Q: The target is the regulatory protein RecX: MMRRSSWDARLDKRVNIEKLEEQGLIADSMEVRKSLVERVMRGEITPEQSREELKRIQRNAKRNGLKTRNQAWREG

The starting antibody Fv is: VH: QVQLVQSGAEVKKPGASVKVSCKASGYTFTDNYMHWVRQAPGQGLEWMGRINIYINEAKYAPRLQDRVTMTRDTSTSTVYMELSSLRSEDTAVYYCARFTTDGLDYWGQGTTVTVSS VL: DVVMTQSPLSLPVTLGQPASISCKSSQSLYDFDDINNLNWFQQRPGQSPRRLIYEASNRDSGVPDRFSGSGSGTDFTLKISRVEAEDVGVYYCMQMLQRPSTFGQGTRLEIK

A model of the two together, with the target as the first chain:
């Protein structure tokens, strides 16, 4: 019997994160992260401001009854 | 204390549009999602869609996708659901709801929309 | 769409007796981390819905322990061990695994 590869385990975690994002349960979703990147590219915020904003969202996730992507990765 | 307070009842004719508001308080509005669920008279619940408030981007139930728009105004902590090309079967109570992973949910009081000729 | 089928649709119960509501999904609600993505809601007459159970078996805050959820995959059950007058209403199961999220038809619980 072949052991599951590290690739199979990583795929499982990605699918779980995607499911939680679809359900609206991830605070720092890929959509949010992409929005911050786009704002930096448009010159609306600096890269430093983007990092601080993401940190704020992540710190508040539990108080908002949501998960972070990293938390979902570790738990998935 | 989390509260979701919705706009008042609406009476519309077929073909018109309706825009229901949901004002949130007691939590960090922008870092959250909002769902919309409707209930026709004597019927069950139907999920309509959800909005990611931070990016102002929504995902909708496919059968409503062509007629529904969800937006928000961060300055007033308010989410909006607009349904166009109204039909009599759109007569329902419309709820905004916030779901969480920590065993709590929050619902607005509901907004009755009546579509009649 | 994932179809959620509840039974019974009408459930008259004598006060103090148990009640049981079935919910079946057209697709497995089981995800990779062994979490069943099924919720149960209660809607009392004239009120907004209220979540009772999340992830198939976890009670929401403030929900009495006479409510319990069980099941996995496609078959789920909500039980009320001793029905009280305040339990009158309609009960819905809901899946959030796939878009659109979908509800069962509802089960109307009444005191006979």
């Amino acid at each position: 019997m072949m052991r599951r590869s590290s690739w199979d385990a990583r795929l499982d975690k990605r699918v779980n994160i995607e499911k939680l994002e679809e359900q609206g349960l991830i605070a720092d979703s890929m959509e949010v992260r992409k929005s911050l990147v786009e704002r930096v590219m448009r010159g609306e915020i600096t890269p430093e401001q983007s990092r601080e904003e993401l940190k704020r969202i992540q710190r508040n996730a539990k108080r908002n009854g949501l998960k972070t992507r990293n938390q979902a990765w570790r738990e998935g | 204390q989390v509260q979701l307070v919705q706009s008042g009842a609406e009476v519309k004719k077929p073909g018109a549009s309706v825009k229901v508001s949901c004002k949130a308080s007691g939590y960090t509005f922008t870092d959250n999602y909002m769902h919309w669920v409707r209930q026709a008279p004597g019927q069950g619940l139907e999920w309509m869609g959800r909005i990611n408030i931070y990016i102002n981007e929504a995902k909708y139930a496919p059968r409503l996708q062509d007629r529904v728009t969800m937006t928000r105004d961060t300055s007033t902590s308010t989410v909006y659901m607009e349904l166009s090309s109204l039909r009599s079967e759109d007569t329902a109570v419309y709820y905004c709801a916030r779901f969480t992973t920590d065993g709590l949910d929050y619902w607005g009081q509901g907004t009755t929309v009546t579509v009649s000729s | 769409d994932v179809v959620m089928t509840q039974s019974p649709l009408s459930l008259p119960v004598t006060l103090g007796q148990p009640a049981s509501i079935s919910c079946k999904s057209s697709q497995s609600l089981y995800d990779f981390d062994d979490i069943n993505n099924l919720n149960w809601f209660q809607q009392r007459p004239g009120q907004s819905p209220r979540r009772l159970i999340y992830e198939a078996s976890n009670r929401d805050s403030g929900v009495p322990d006479r409510f319990s959820g069980s099941g996995s995959g496609t078959d789920f059950t909500l039980k009320i061990s001793r029905v009280e007058a305040e339990d009158v209403g309609v009960y819905y199961c809901m899946q959030m695994l796939q878009r659109p999220s979908t509800f069962g038809q509802g089960t109307r619980l009444e005191i006979k």

A: Every structure and binding effect discussed here is computed rather than measured.

Q: Numbering each chain sequentially, would VH p.Asn32Ser + VL p.Met96Leu disrupt binding?

A: No, predicted binding is greatly enhanced, and this becomes the baseline. In CDR-H1, Asn32 rests against RecX Asn64. The smaller serine only grazes it, while the backbones of VH Thr28 and Asp31 gain hydrogen bonds to it. In CDR-L3, leucine keeps methionine's packing and backbone hydrogen bond with RecX Gln23. VL Asp31 also gains a salt bridge to RecX Lys19. Neither change can be credited alone.

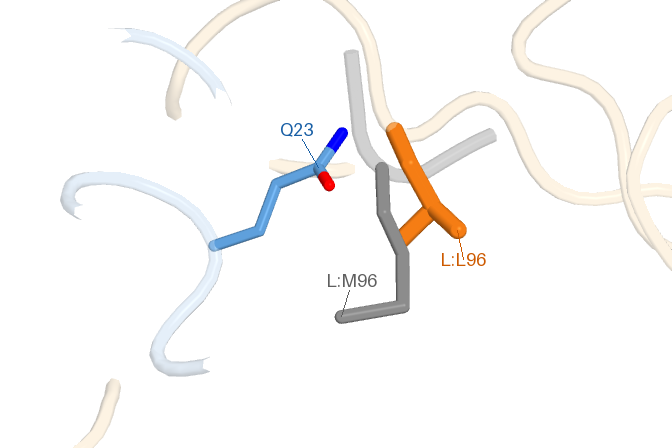
VL p.Met96Leu beside RecX Gln23, with the old side chain gray, the new one orange and the target blue. Only one of the repeated predictions is pictured each time, with dashes for its possible hydrogen bonds; only those that persist from model to model count as bonds in the text.

Q: Does the VH p.Asp31Trp variant outperform the baseline?

A: No, it is predicted to underperform. This CDR-H1 aspartate forms a salt bridge with RecX Arg56 and hydrogen bonds with Asn60 and Asn64. Tryptophan lies against the same helix but loses those bonds, suggesting that bulk cannot replace polar pairing here.

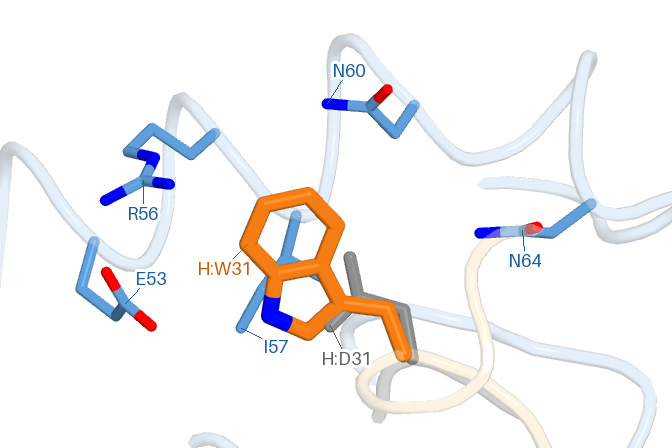
VH p.Asp31Trp near RecX Arg56, Asn60 and Asn64.

Q: Would VL p.Leu96Phe be a gain or a loss?

A: A predicted gain, and it is carried forward. Both residues touch RecX Gln23 and hydrogen-bond to it through their backbone. A flat ring may cover the glutamine better, though the unchanged contacts cannot confirm that.

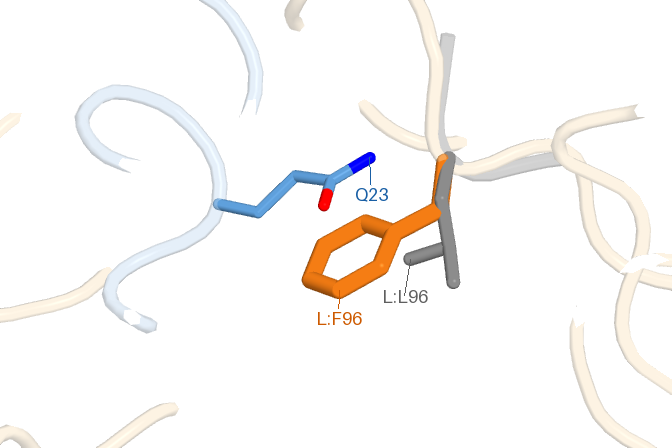
VL p.Leu96Phe beside RecX Gln23.

Q: After VH p.Tyr33Phe, how well does the antibody bind?

A: Less well, the prediction says. This CDR-H1 tyrosine nestles against RecX Gly24, Ile26 and Leu66, hydrogen-bonding to Ser29 and the Ile26 backbone. Phenylalanine lacks the hydroxyl and keeps only the Gly24 and Leu66 contacts. The ring may leave polar target groups covered but unpartnered.

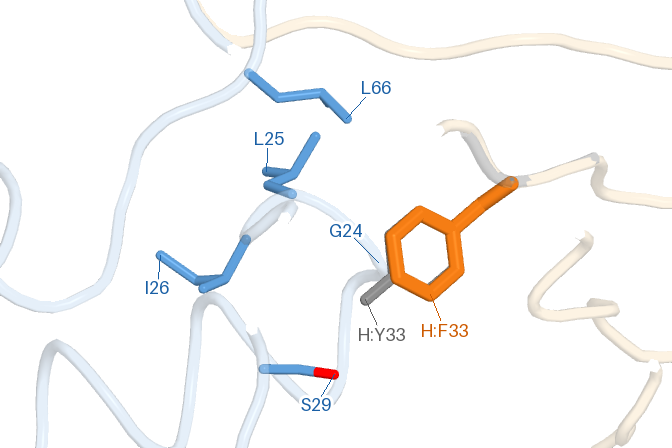
VH p.Tyr33Phe near RecX Gly24, Ile26, Ser29 and Leu66.

Q: If the baseline acquires VH p.Tyr54Leu, which way does binding move?

A: Downward, by prediction. In CDR-H2, tyrosine spans RecX Val32, Leu36, Glu53 and Ile57 and hydrogen-bonds to Glu53. Leucine reaches only Val32 and Ile57, so it is probably too short for this largely hydrophobic patch. CDR-H1 also loses hydrogen bonds to RecX Asn60 and Asn64.

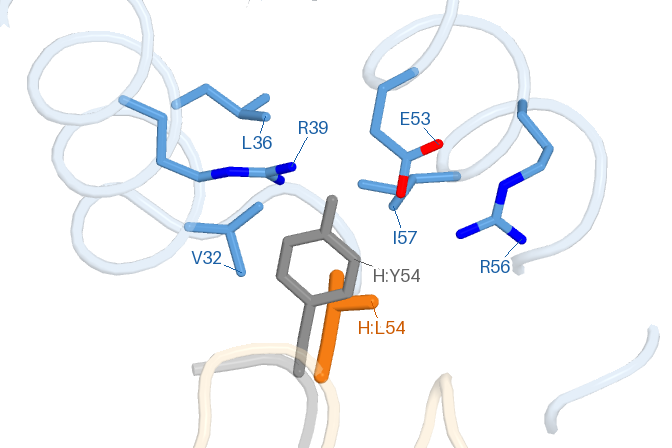
VH p.Tyr54Leu near RecX Val32, Leu36, Glu53 and Ile57.

Q: How does VH p.Arg50Phe stack up against the baseline?

A: Behind it in predicted binding. The CDR-H2 arginine donates hydrogen bonds to the backbone of RecX Glu21 and Glu22. Phenylalanine leans on the target's Glu22 and Gln23 but has no side-chain donor, which likely explains the drop.

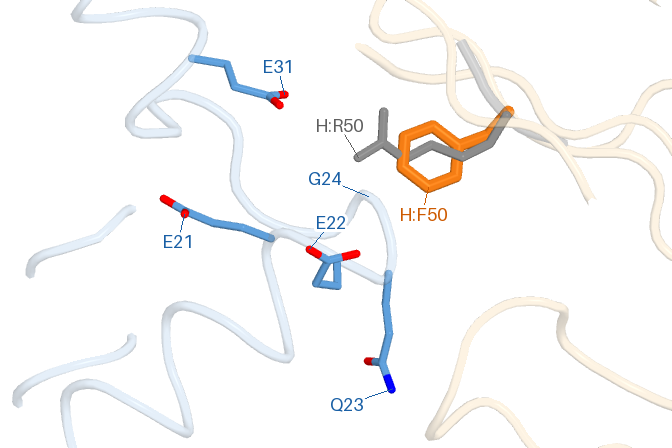
VH p.Arg50Phe near RecX Glu21, Glu22 and Gln23.

Q: Would VH p.Ile55Leu disrupt binding?

A: Yes, binding is expected to weaken. In CDR-H2, isoleucine touches RecX Glu31, Val32 and Ser35, whereas leucine misses Ser35. VH Tyr33 also loses its bond to RecX Ser29. Leucine is the same size as isoleucine, so shape is the likelier cause.

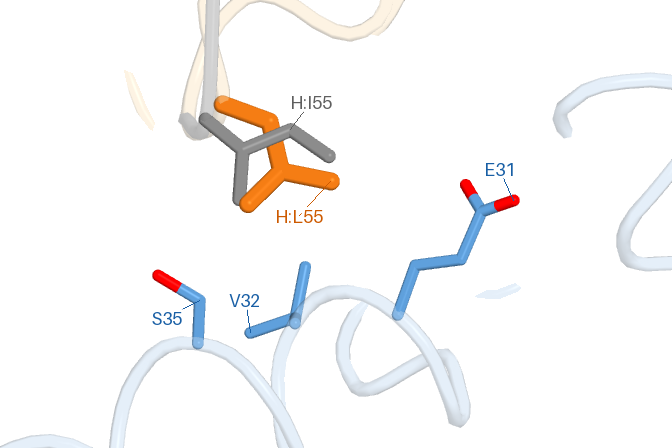
VH p.Ile55Leu beside RecX Glu31, Val32 and Ser35.

Q: Does VH p.Asp102Thr outperform the baseline?

A: No, its computed binding is weaker. The CDR-H3 aspartate sits against Gly65 in a RecX loop, while threonine finds no lasting contact. Its branched side chain may fit less readily beside that loop.

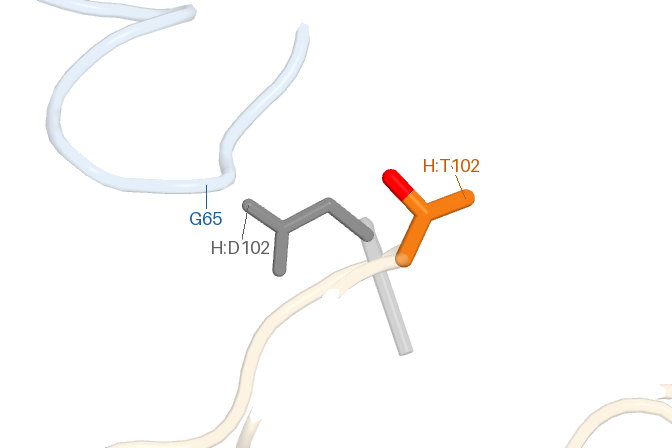
VH p.Asp102Thr near RecX Gly65.

Q: Is VL p.Phe96Tyr a gain or a loss?

A: A predicted loss. Tyrosine retains the backbone hydrogen bond to RecX Gln23 but gives up the packing, and VL Asn37 loses its own bond to that glutamine. The added hydroxyl seems to unsettle this site, despite new CDR-H3 contacts.

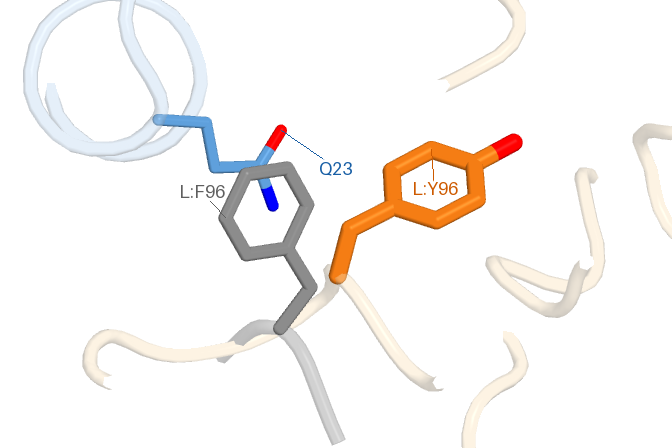
VL p.Phe96Tyr beside RecX Gln23.

Q: After VH p.Gly103Asp + VL p.Ile35Gly, how well does it bind?

A: Far less well, by prediction. In the baseline, Gly103 in CDR-H3 has no consistent target contact, and Ile35 in CDR-L1 just brushes RecX Asn16 and Lys19. The variant cannot be placed reliably on RecX, so contacts offer no explanation. Removing one glycine and adding another could reshape either loop.

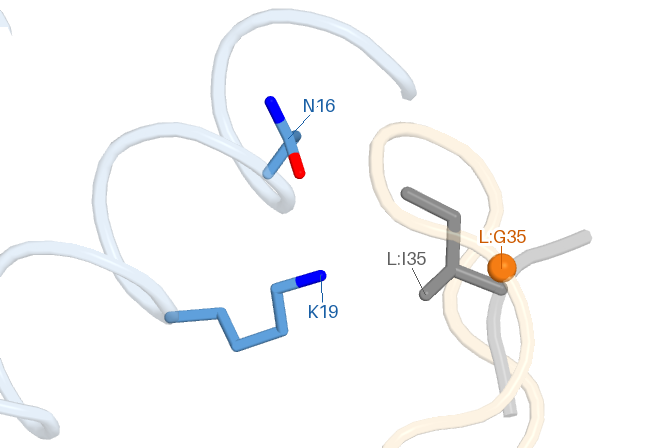
VL p.Ile35Gly near RecX Asn16 and Lys19, with the variant overlaid on the baseline's pose.

Q: Suppose the baseline acquires VH p.Tyr33Val. Where does binding go?

A: It is predicted to stay about flat, and the baseline keeps tyrosine. Valine touches only RecX Gly24 and loses both hydrogen bonds. However, VH Arg50 gains a salt bridge to RecX Glu22, and VH His35 and Asn52 settle against RecX Gln23 and Glu31, respectively. A smaller residue may allow compensation that phenylalanine does not.

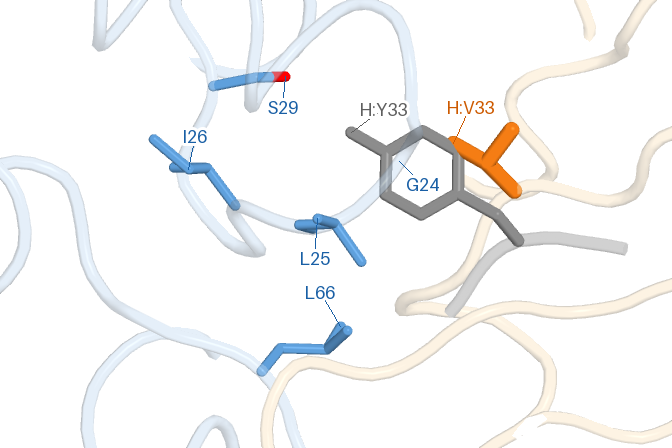
VH p.Tyr33Val near RecX Gly24, Ile26 and Ser29.

Q: How does VH p.Ile55Val compare with the baseline?

A: Ahead in predicted binding, so it becomes the baseline. Valine keeps isoleucine's contacts with RecX Glu31 and Val32 but drops Ser35, and VH Lys59 loses its salt bridge to RecX Glu31. These contacts do not explain the gain. Leucine also drops Ser35 yet fares worse, so the target helix may prefer a compact residue branched at the beta carbon.

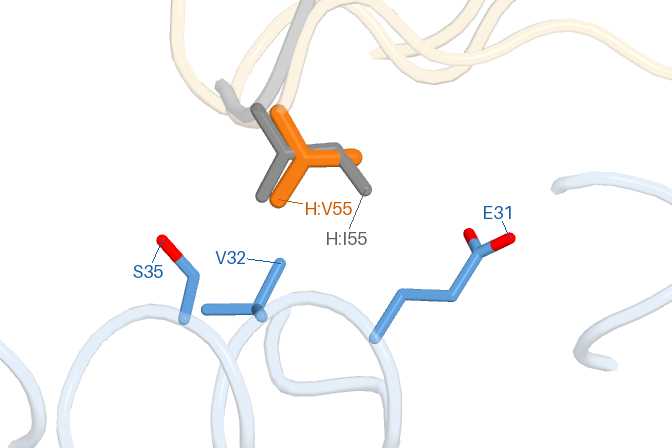
VH p.Ile55Val beside RecX Glu31, Val32 and Ser35.

Q: Would VH p.Tyr33Ala + VL p.Arg99Tyr disrupt binding?

A: Yes, predicted binding falls sharply, with no trustworthy arrangement of the complex. Alanine lacks the ring and hydroxyl that engage the RecX loop around Ile26, and tyrosine cannot reproduce the CDR-L3 arginine's salt bridge to RecX Glu22. Since valine is tolerated at VH 33, losing that ring need not be the cause, but neither change is isolated.

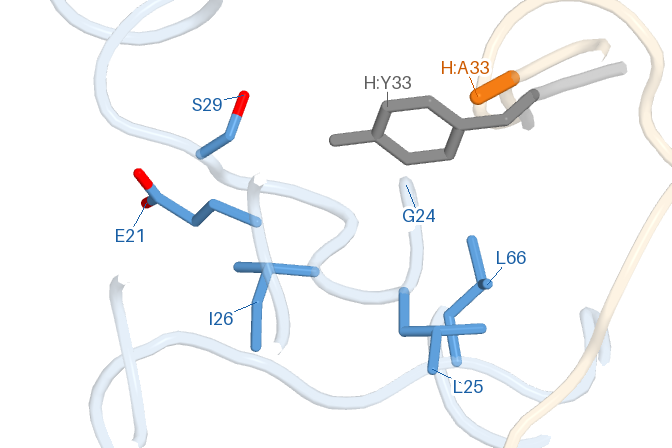
VH p.Tyr33Ala near RecX Gly24, Ile26 and Leu66.

Q: Does VH p.Arg98Glu outperform the baseline?

A: No, it is predicted to underperform badly. At the base of CDR-H3, arginine hydrogen-bonds to the backbone of RecX Asn64. Glutamate cannot donate that bond and has no stable target contact. Bonds from VH Asp31 to RecX Asn64 and VL Asn37 to RecX Gln23 also vanish, suggesting a wider disturbance from the reversed charge.

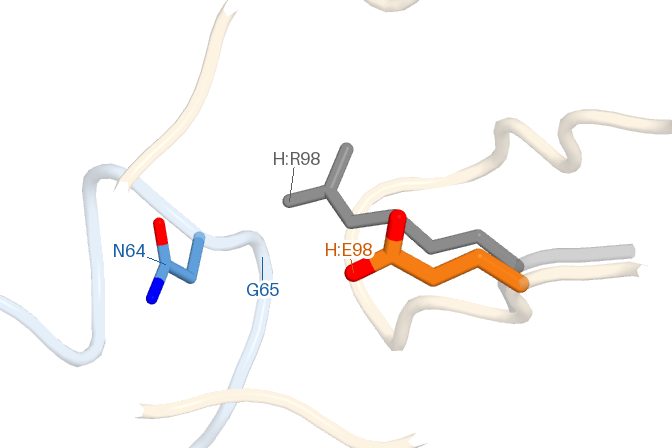
VH p.Arg98Glu near RecX Asn64 and Gly65.

Q: Would VH p.Val55His be a gain or a loss?

A: A large predicted loss. Histidine keeps valine's contacts with RecX Glu31 and Val32 and adds Ser35, so touching more is not enough. A bulkier, polar ring presumably suits this spot poorly.

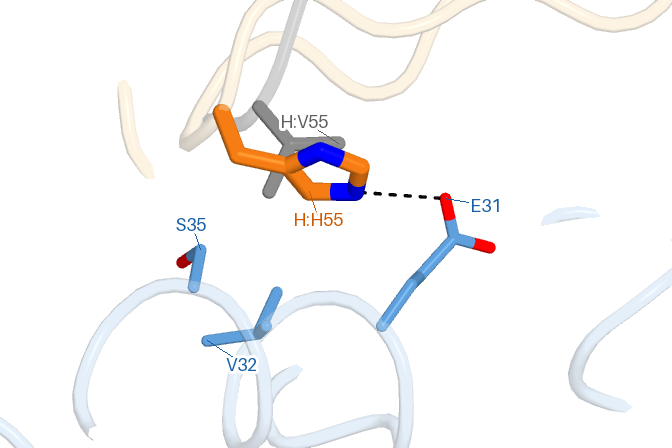
VH p.Val55His beside RecX Glu31, Val32 and Ser35.

Q: After VH p.Arg98Thr + VL p.Asn37Leu, how well does it bind?

A: Much less well in the prediction, and in a different pose. Threonine loses arginine's bond to RecX Asn64. In CDR-L1, asparagine hydrogen-bonds to RecX Lys19 and Gln23, whereas leucine ends up against Arg10. Losing polar anchors on both chains may let the antibody shift, though their effects cannot be separated.

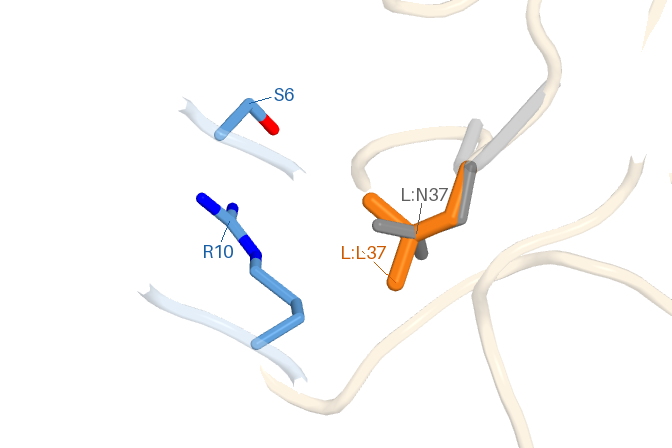
VL p.Asn37Leu near RecX Ser6 and Arg10, with the baseline overlaid on the new pose.

Q: Which variant ranks highest overall?

A: The one carrying VH p.Asn32Ser + VH p.Ile55Val + VL p.Met96Phe, which is predicted to bind far better than the start.

Its sequence is: VH: QVQLVQSGAEVKKPGASVKVSCKASGYTFTDSYMHWVRQAPGQGLEWMGRINIYVNEAKYAPRLQDRVTMTRDTSTSTVYMELSSLRSEDTAVYYCARFTTDGLDYWGQGTTVTVSS VL: DVVMTQSPLSLPVTLGQPASISCKSSQSLYDFDDINNLNWFQQRPGQSPRRLIYEASNRDSGVPDRFSGSGSGTDFTLKISRVEAEDVGVYYCMQFLQRPSTFGQGTRLEIK

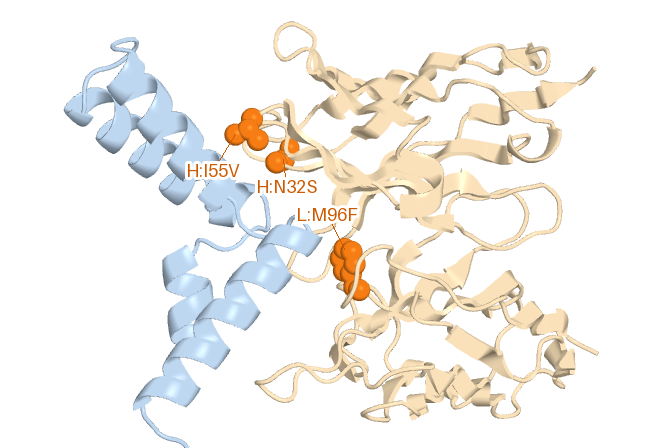
The final complex, with RecX pale blue, the antibody pale orange and side chains that differ from the start as orange spheres.

Q: What does RecX want from a binder?

A: The predictions favor hydrogen-bond donors for its exposed backbone, supplied by VH Arg50 and Arg98, and an acidic VH Asp31 facing RecX Arg56. They also support keeping VL Asn37 and Arg99 and VH Ser32, although that evidence comes only from paired changes.

For packing, they favor tyrosine at VH 54, compact valine at VH 55, aspartate at VH 102 and phenylalanine at VL 96 against RecX Gln23. At VH 33, tyrosine and valine fare about equally, and phenylalanine worse.

They disfavor trading the charged anchors for aromatic bulk, reversing the charge at VH 98, placing leucine or histidine at VH 55, adding a hydroxyl at VL 96, and combining aspartate at VH 103 with glycine at VL 35.